# Editing a minibinder against a glycine cleavage H protein

The target was the probable glycine cleavage system H protein from Thermoplasma acidophilum.

Target sequence: MIMTEVPEGLNYTKTHEWYRKDGNTATIGITDYAQSQMTDIVYVDLPKVGDKKKAGDVLLTIESVKSAEDVYSPITGTVTAVNEEVAKHPESINKDPYGSWLVKMAIESEGEHLSASEYRKLIQ

Starting binder sequence: VDEDELRKLADGYARAVRLLPRQLKRYAEVKARLERVKHVDGEEARELEEELANIRDMVRGYIAKIELYAREMAELL

The predicted pose of the binder on its target:
């Protein structure tokens, strides 16, 4: 019934980020729930490679046709890549939020995070 | 002084200052488009007026963040 997708095997946050760990690298994006609440996404203000962030810091800002929303870093670490293709086509986030990763970071430590099951309870 | 909190406020301040001009430019562009169509296509004019209202709300949001972050940084010092 609910249209919101919450894939297994990802880590989630209370502020609606997902991330996946691949070795010492986190790949980070926003959830299907988050994009659905924002409506049409038109701009992403990506950080720079080399930026250092602590868990809970604002990582980037996303603008939709109606609002601007901050995206918070789920980890403490350093930005190692940004997804320039998503910046060129920000509507990709609405179409495929889990394929439209935003930032990759080298992991120093992880902040508070939720399993898919815990995240489903949060958004329900 | 809480250096982590100060850094977070300064980062937020800088981000709002960077993003605000983008929305001001967008406002001017949409307003110019509205002037071209407002006596020709009433439905398009109404859509553009709604877009301007949304842009104004975002601009006010960025200004409010700038004011808040500046005040909170000063209070920490």
């Amino acid at each position: 019934m609910i249209m919101t997708e919450v894939p297994e095997g990802l880590n989630y946050t209370k502020t609606h980020e997902w991330y996946r760990k691949d070795g010492n690298t986190a790949t980070i994006g926003i959830t299907d729930y988050a994009q659905s609440q924002m409506t049409d996404i038109v701009y992403v203000d990506l950080p720079k490679v080399g930026d250092k962030k602590k868990a809970g810091d604002v990582l980037l800002t996303i603008e939709s046709v109606k609002s601007a929303e901050d995206v918070y870093s789920p980890i403490t670490g350093t930005v190692t890549a940004v997804n320039e293709e998503v910046a060129k086509h920000p509507e990709s986030i609405n179409k495929d939020p889990y394929g439209s990763w935003l930032v990759k970071m080298a992991i120093e430590s992880e902040g508070e995070h939720l399993s898919a099951s815990e995240y489903r309870k949060l958004i329900q | 002084v809480d250096e982590d909190e100060l850094r977070k406020l300064a980062d937020g301040y800088a981000r709002a200052v960077r993003l605000l001009p983008r929305q001001l430019k967008r406002y001017a562009e949409v307003k110019a488009r509205l002037e071209r169509v407002k006596h020709v296509d009433g439905e398009e004019a109404r859509e553009l007026e709604e877009e301007l209202a949304n842009i104004r709300d975002m601009v006010r949001g960025y200004i409010a963040k700038i004011e808040l972050y500046a005040r909170e940084m000063a209070e920490l010092l």

All structures and outcomes here are computed predictions, and none was checked by experiment.

## Design 1

The starting binder, the first reference, received D4→L and Q23→I in helix 1. D4 had formed a salt bridge with target K54, and Q23 a hydrogen bond with target E63. Once these edits were introduced, the design became a far weaker binder in prediction, with no reliable placement on the target. Both new side chains were hydrophobic and probably could not satisfy those charged partners. Neither was kept.

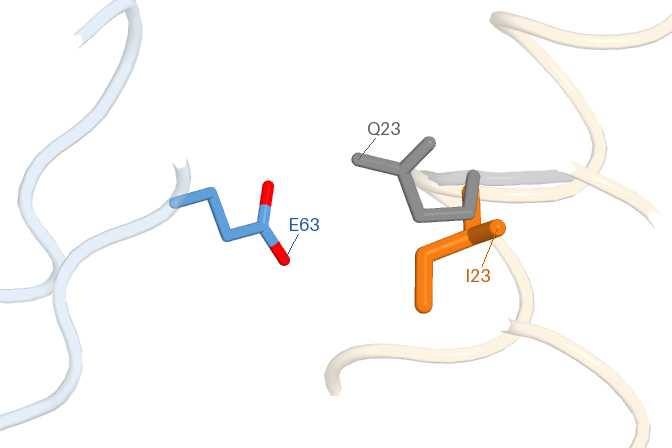
Q23→I on the reference pose, with the old side chain gray, the new one orange and target E63 blue. Only one of the repeated predictions is pictured each time, with dashes for its possible hydrogen bonds; a bond that most other predictions lack is treated as absent in the text.

## Design 2

A10→S and G61→K changed two residues that had no steady contact with the target. Their predicted effect on binding, judged against the reference, was an improvement, and this design became the reference. K61, in helix 2, hydrogen-bonded to the backbone of target A68, while S10 stayed out of contact. Elsewhere, binder K8 settled against target D57, and binder D11 paired with target K53. Lysine's reach plausibly helped, although the edits were not tested separately.

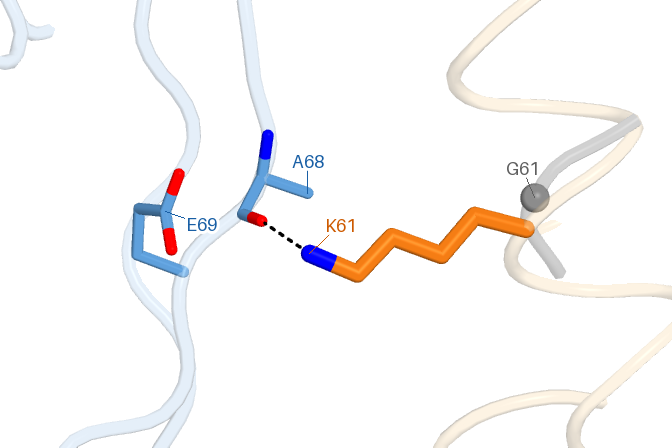
G61→K beside target A68 and E69.

## Design 3

L34→Y altered a residue outside the interface, while Y62→L replaced a tyrosine that hydrogen-bonded to target E63 and rested on target A68. The prediction flagged a possible large loss of affinity, and the edits were dropped. No dependable complex emerged, perhaps because leucine lacked both the hydroxyl and the broad ring of tyrosine.

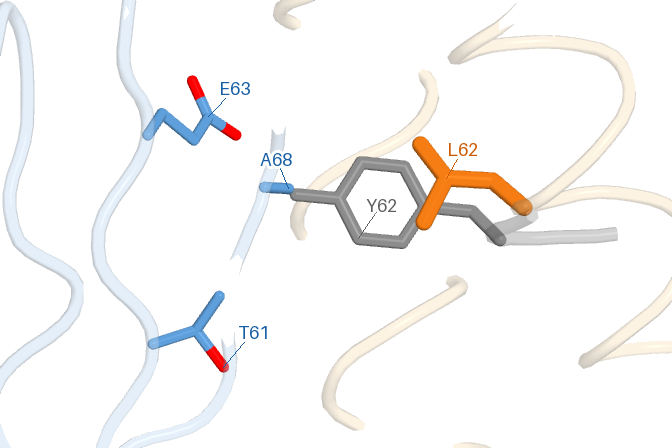
Y62→L with target T61, E63 and A68.

## Design 4

R15→N came with E50→Y. R15 had made a salt bridge to target D45 while lying near the like-charged target K53; E50 had no regular partner. The edits yielded a binder expected to grip far less firmly than the reference, which stood. Its position was uncertain, suggesting that any relief of repulsion mattered less than arginine's charge and length.

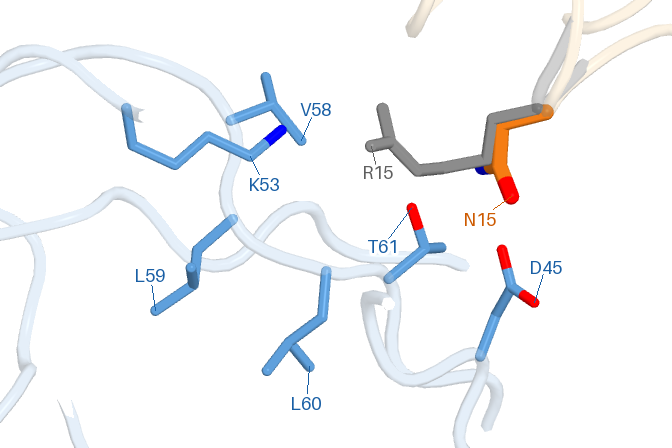
R15→N on the reference pose, near target D45, K53 and L59.

## Design 5

The edits were L19→R and K61→H. L19 had nestled against target Y43, D45 and T61, and K61 had bonded to the backbone of target A68. The computed reading was a probable large loss in affinity, so both were discarded. No binding mode could be trusted. Despite the nearby acid, arginine may have been too long and polar for leucine's place on the target's strands.

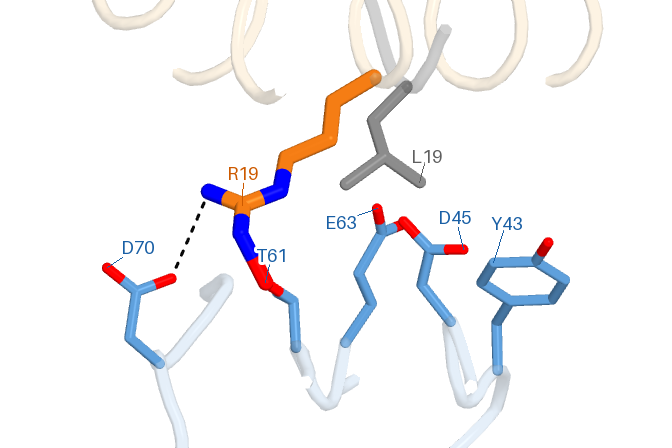
L19→R among target Y43, D45 and T61.

## Design 6

R22→V and K65→H each replaced a basic residue. R22 had lain against target Y43 and paired with target E63, while K65 had paired with target D70. With both edits in, the design became a much weaker predicted binder, lacking a settled pose, and was set aside. Giving up salt bridges to this acidic surface from both helices was the likely cost.

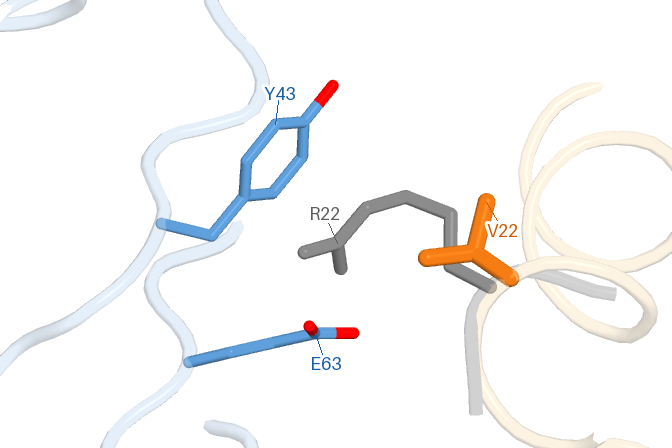
R22→V on the reference pose, beside target Y43 and E63.

## Design 7

E47→R changed a residue with no lasting target contact, and K61→S shortened the one bonded to the backbone of target A68. The modelled effect on binding was a reduction, so the reference stayed. S61 retained that bond and touched target S67, while R47 found no partner. However, binder D11 lost target K53, and binder L19 lost target Y43. The backbone bond alone was apparently not enough to preserve the fit.

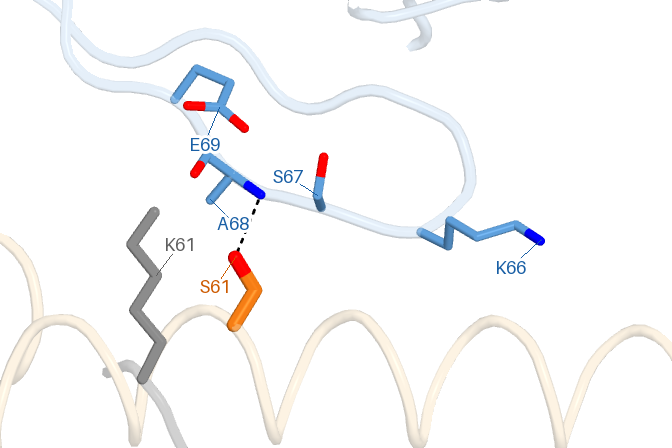
K61→S along target K66, S67, A68 and E69.

## Design 8

N54→D and V59→I both fell in helix 2, where N54 had leaned on target K66 and V59 had made no steady contact. The calculation flagged a possible affinity loss, and neither edit was carried forward. D54 still leaned on target K66, without forming a salt bridge. Binder M58 gained contact with target E63, while the pairing of binder D11 with target K53 disappeared. These shifts did not clearly explain the result.

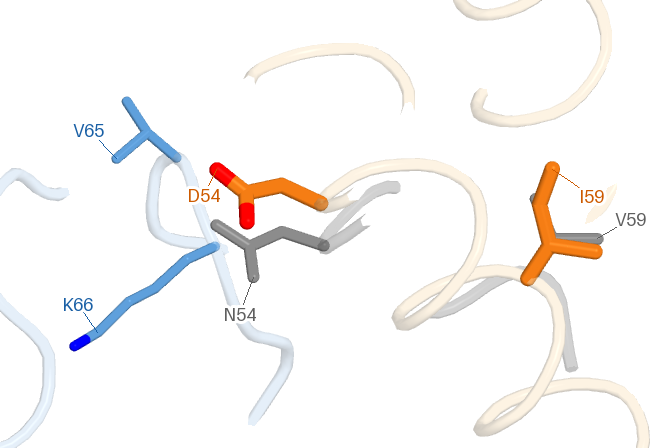
N54→D and V59→I with target V65 and K66.

## Design 9

V17→S altered a position not engaged with the target, and M58→I replaced a methionine spread over target loop residues K66, S67 and A68. This yielded a binder predicted to grip more firmly, which became the new reference. I58 rested only on target S67, and S17 remained unengaged. A compact, less flexible side chain may have suited the loop, but the contacts did not show which edit helped.

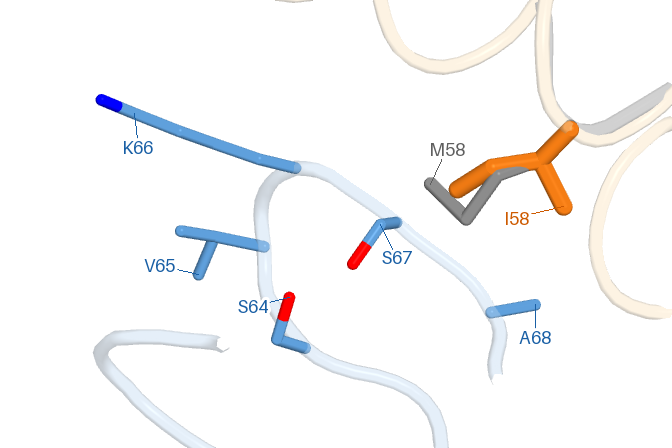
M58→I against the target stretch from S64 to A68.

## Design 10

R15→V and R22→I made two arginines hydrophobic. In the new reference, R15 paired with target D45, hydrogen-bonded to the backbones of target D45 and L59, and touched target L60. R22 still met target Y43 and E63. The prediction pointed to a probable steep fall in affinity, and the edits were rejected. No credible complex formed, presumably because neither replacement could supply arginine's charge or hydrogen bonds.

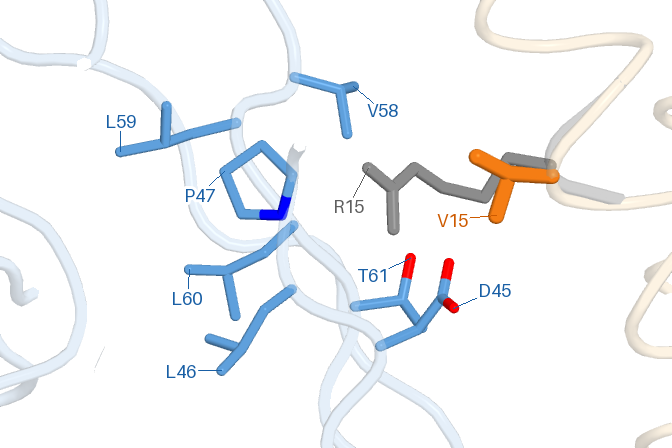
R15→V on the reference pose, near target D45, L59 and L60.

## Design 11

R18→L replaced a salt-bridge partner of target D45, and L19→A trimmed the leucine lying on target Y43, D45 and T61. Once they were introduced, the design became a weaker binder in the model, and the reference held. L18 had no stable contact, A19 only grazed target E63, and binder D4 lost target K54. Lost packing and lost charge pairing probably both contributed.

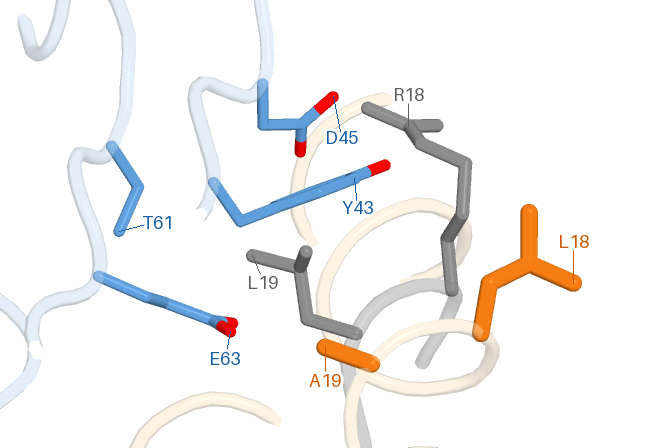
L19→A and R18→L facing target Y43, D45, T61 and E63.

## Design 12

R22→K and Q23→Y changed neighbours that both engaged target E63, with R22 also covering target Y43. Judged against the reference, the computed effect on binding was a large reduction, and both were dropped. The binder could not be placed reliably. Positive charge was preserved, so either arginine's flat, branched tip mattered or the bulky tyrosine may have crowded the site.

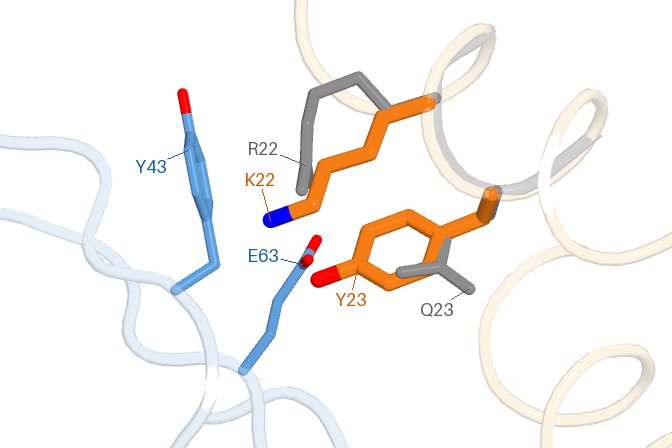
R22→K and Q23→Y on the reference pose, with target Y43 and E63.

## Design 13

E5→L changed a residue without a consistent partner, and N54→Y enlarged the one touching target K66. The model flagged a possible severe loss of affinity and gave no convincing pose, so the reference was unchanged. An aromatic ring may have been hard to accommodate beside the target loop, though a role for E5→L could not be excluded.

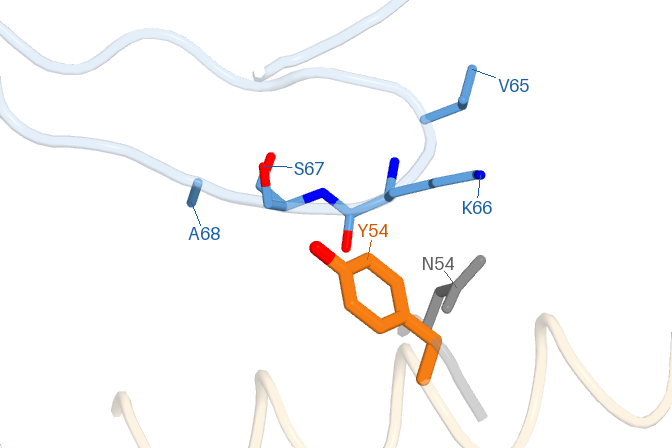
N54→Y on the reference pose, beside target V65, K66, S67 and A68.

## Design 14

R15→Y was combined with L19→A. R15 had held target D45, L59 and L60, and L19 had covered target Y43, D45 and T61. The pair yielded a binder expected to grip much less firmly, and it was not kept. Y15 merely lay against target D45, without the salt bridge or backbone bonds, and A19 just brushed target E63. Design 11 shared L19→A and suffered less, hinting that R15 was harder to replace than R18.

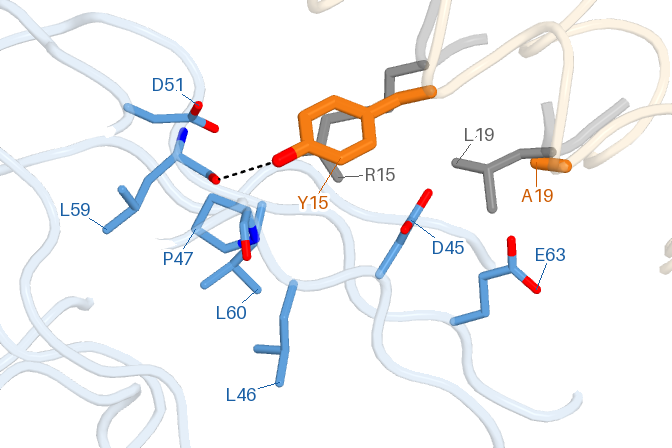
R15→Y and L19→A with target D45, L59, L60 and E63.

## Design 15

N54→F and I58→K changed the residues resting on target K66 and S67, respectively. The predicted verdict was probably a large loss in affinity, and the reference remained. No trustworthy arrangement was found. The ring may have crowded the loop, and the new lysine may have been unwelcome so near target K66.

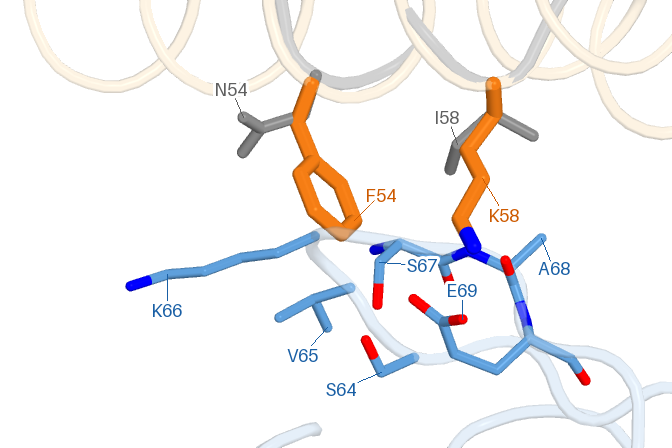
I58→K and N54→F on the reference pose, along target S64 to E69.

## Design 16

R22→S shortened the partner of target Y43 and E63, while I58→M restored methionine where isoleucine had touched target S67. With these edits, the design became a far weaker predicted binder with no well-defined pose, and was discarded. Methionine had supported a complex in earlier references, so losing R22 was the likelier cause.

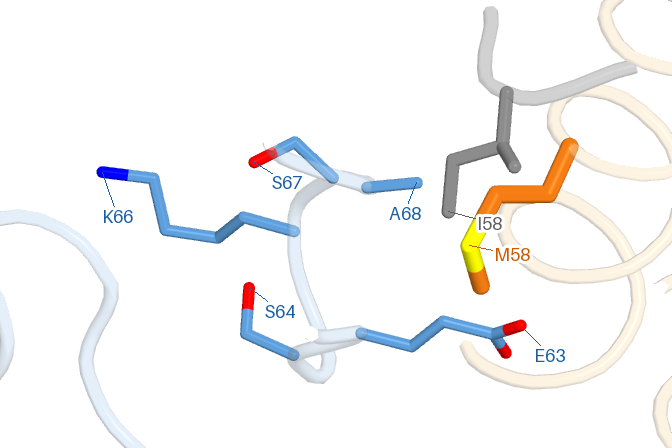
I58→M near target E63, K66, S67 and A68.

## Design 17

N54→Y and Y62→L were tried together. N54 had touched target K66, and Y62 had engaged target E63 and A68. The predicted effect on binding was a reduction, leaving the reference in place. The binder adopted a different pose, with Y54 on target E91 and L62 on target V65. Each edit had earlier appeared in a design with no reliable pose, which suggested that they suited the original arrangement poorly.

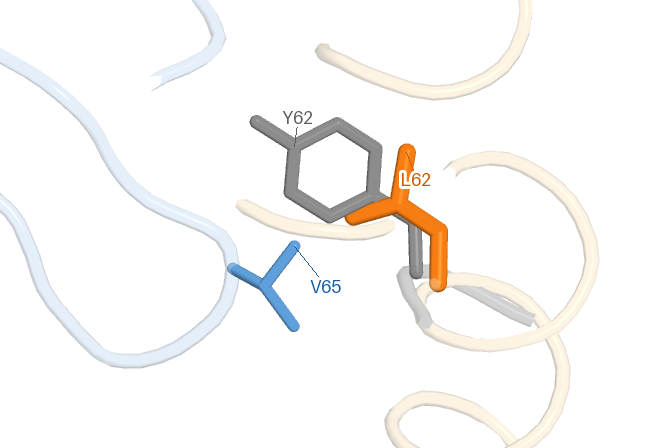
Y62→L beside target V65, with the reference binder laid onto this design's pose.

## Design 18

I58→F enlarged the residue on target S67. K61→M replaced a lysine that, in this reference, bonded to the backbone of target A68 and paired with target E69. The prediction flagged a possible large affinity loss, and neither was retained. F58 spread across target E63, K66, S67 and A68, while M61 only touched target A68. Binder R15 also lost its salt bridge to target D45 and its bond to target L59. Broader packing apparently could not repay the missing polar interactions.

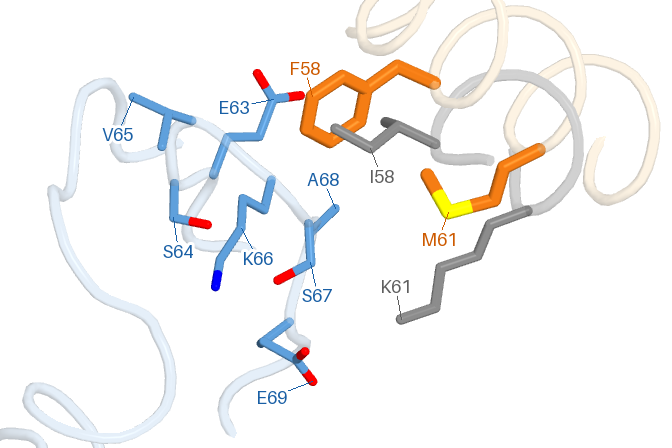
I58→F and K61→M along target E63 to E69.

## Design 19

R15→S and R22→W replaced the arginine holding target D45, L59 and L60 and the one meeting target Y43 and E63. They yielded a binder computed to grip far less firmly than the reference, with no secure placement, and were dropped. Serine was probably too short, and tryptophan, although able to stack on a tyrosine, offered no charge to target E63.

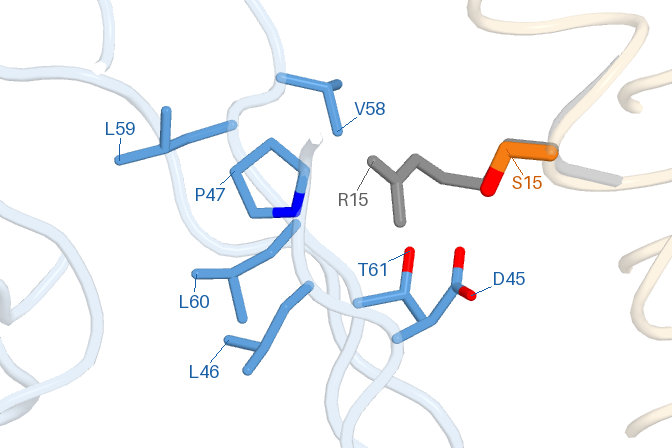
R15→S on the reference pose, near target D45, L59 and L60.

## The final binder and the target's preferences

The best overall was design 9, which carried A10→S, V17→S, M58→I and G61→K and was predicted to bind far better than the start.

Final binder sequence: VDEDELRKLSDGYARASRLLPRQLKRYAEVKARLERVKHVDGEEARELEEELANIRDIVRKYIAKIELYAREMAELL

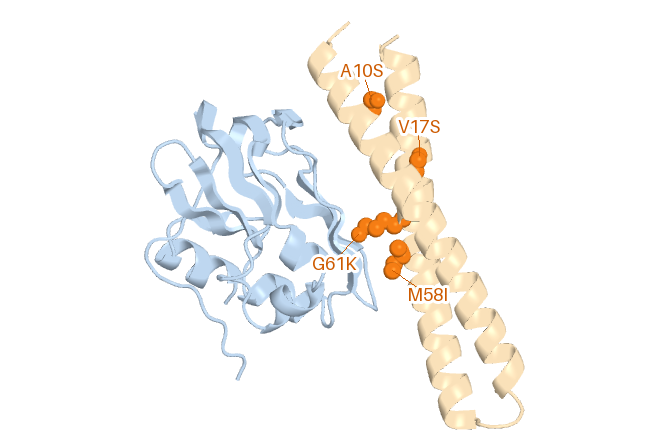
The whole final complex, with the target pale blue, the binder pale orange and side chains that differ from the start as orange spheres.

The predictions favored long, positively charged side chains facing the target's acidic residues, though paired edits left each position's share an inference. On binder helix 1, that meant arginine at 15 for target D45 and the nearby backbone, at 18 for target D45, and at 22 for target Y43 and E63. Among them, leucine at 19 supplied hydrophobic packing on the strands. Binder Q23 hydrogen-bonded to target E63, while binder D4, K8 and R26 reached target K54, D57 and the V65 backbone, respectively.

On binder helix 2, the predictions favored a small neutral asparagine at 54 and a compact isoleucine at 58 against the target loop. They also favored tyrosine at 62 for target E63 and A68, lysine at 61 for target E69 and the A68 backbone, and lysine at 65 for target D70.

The predictions argued against replacing these arginines and lysines, shrinking or charging binder position 19, removing the hydrogen-bond donors to target E63, and putting aromatic rings at binder positions 54 or 58.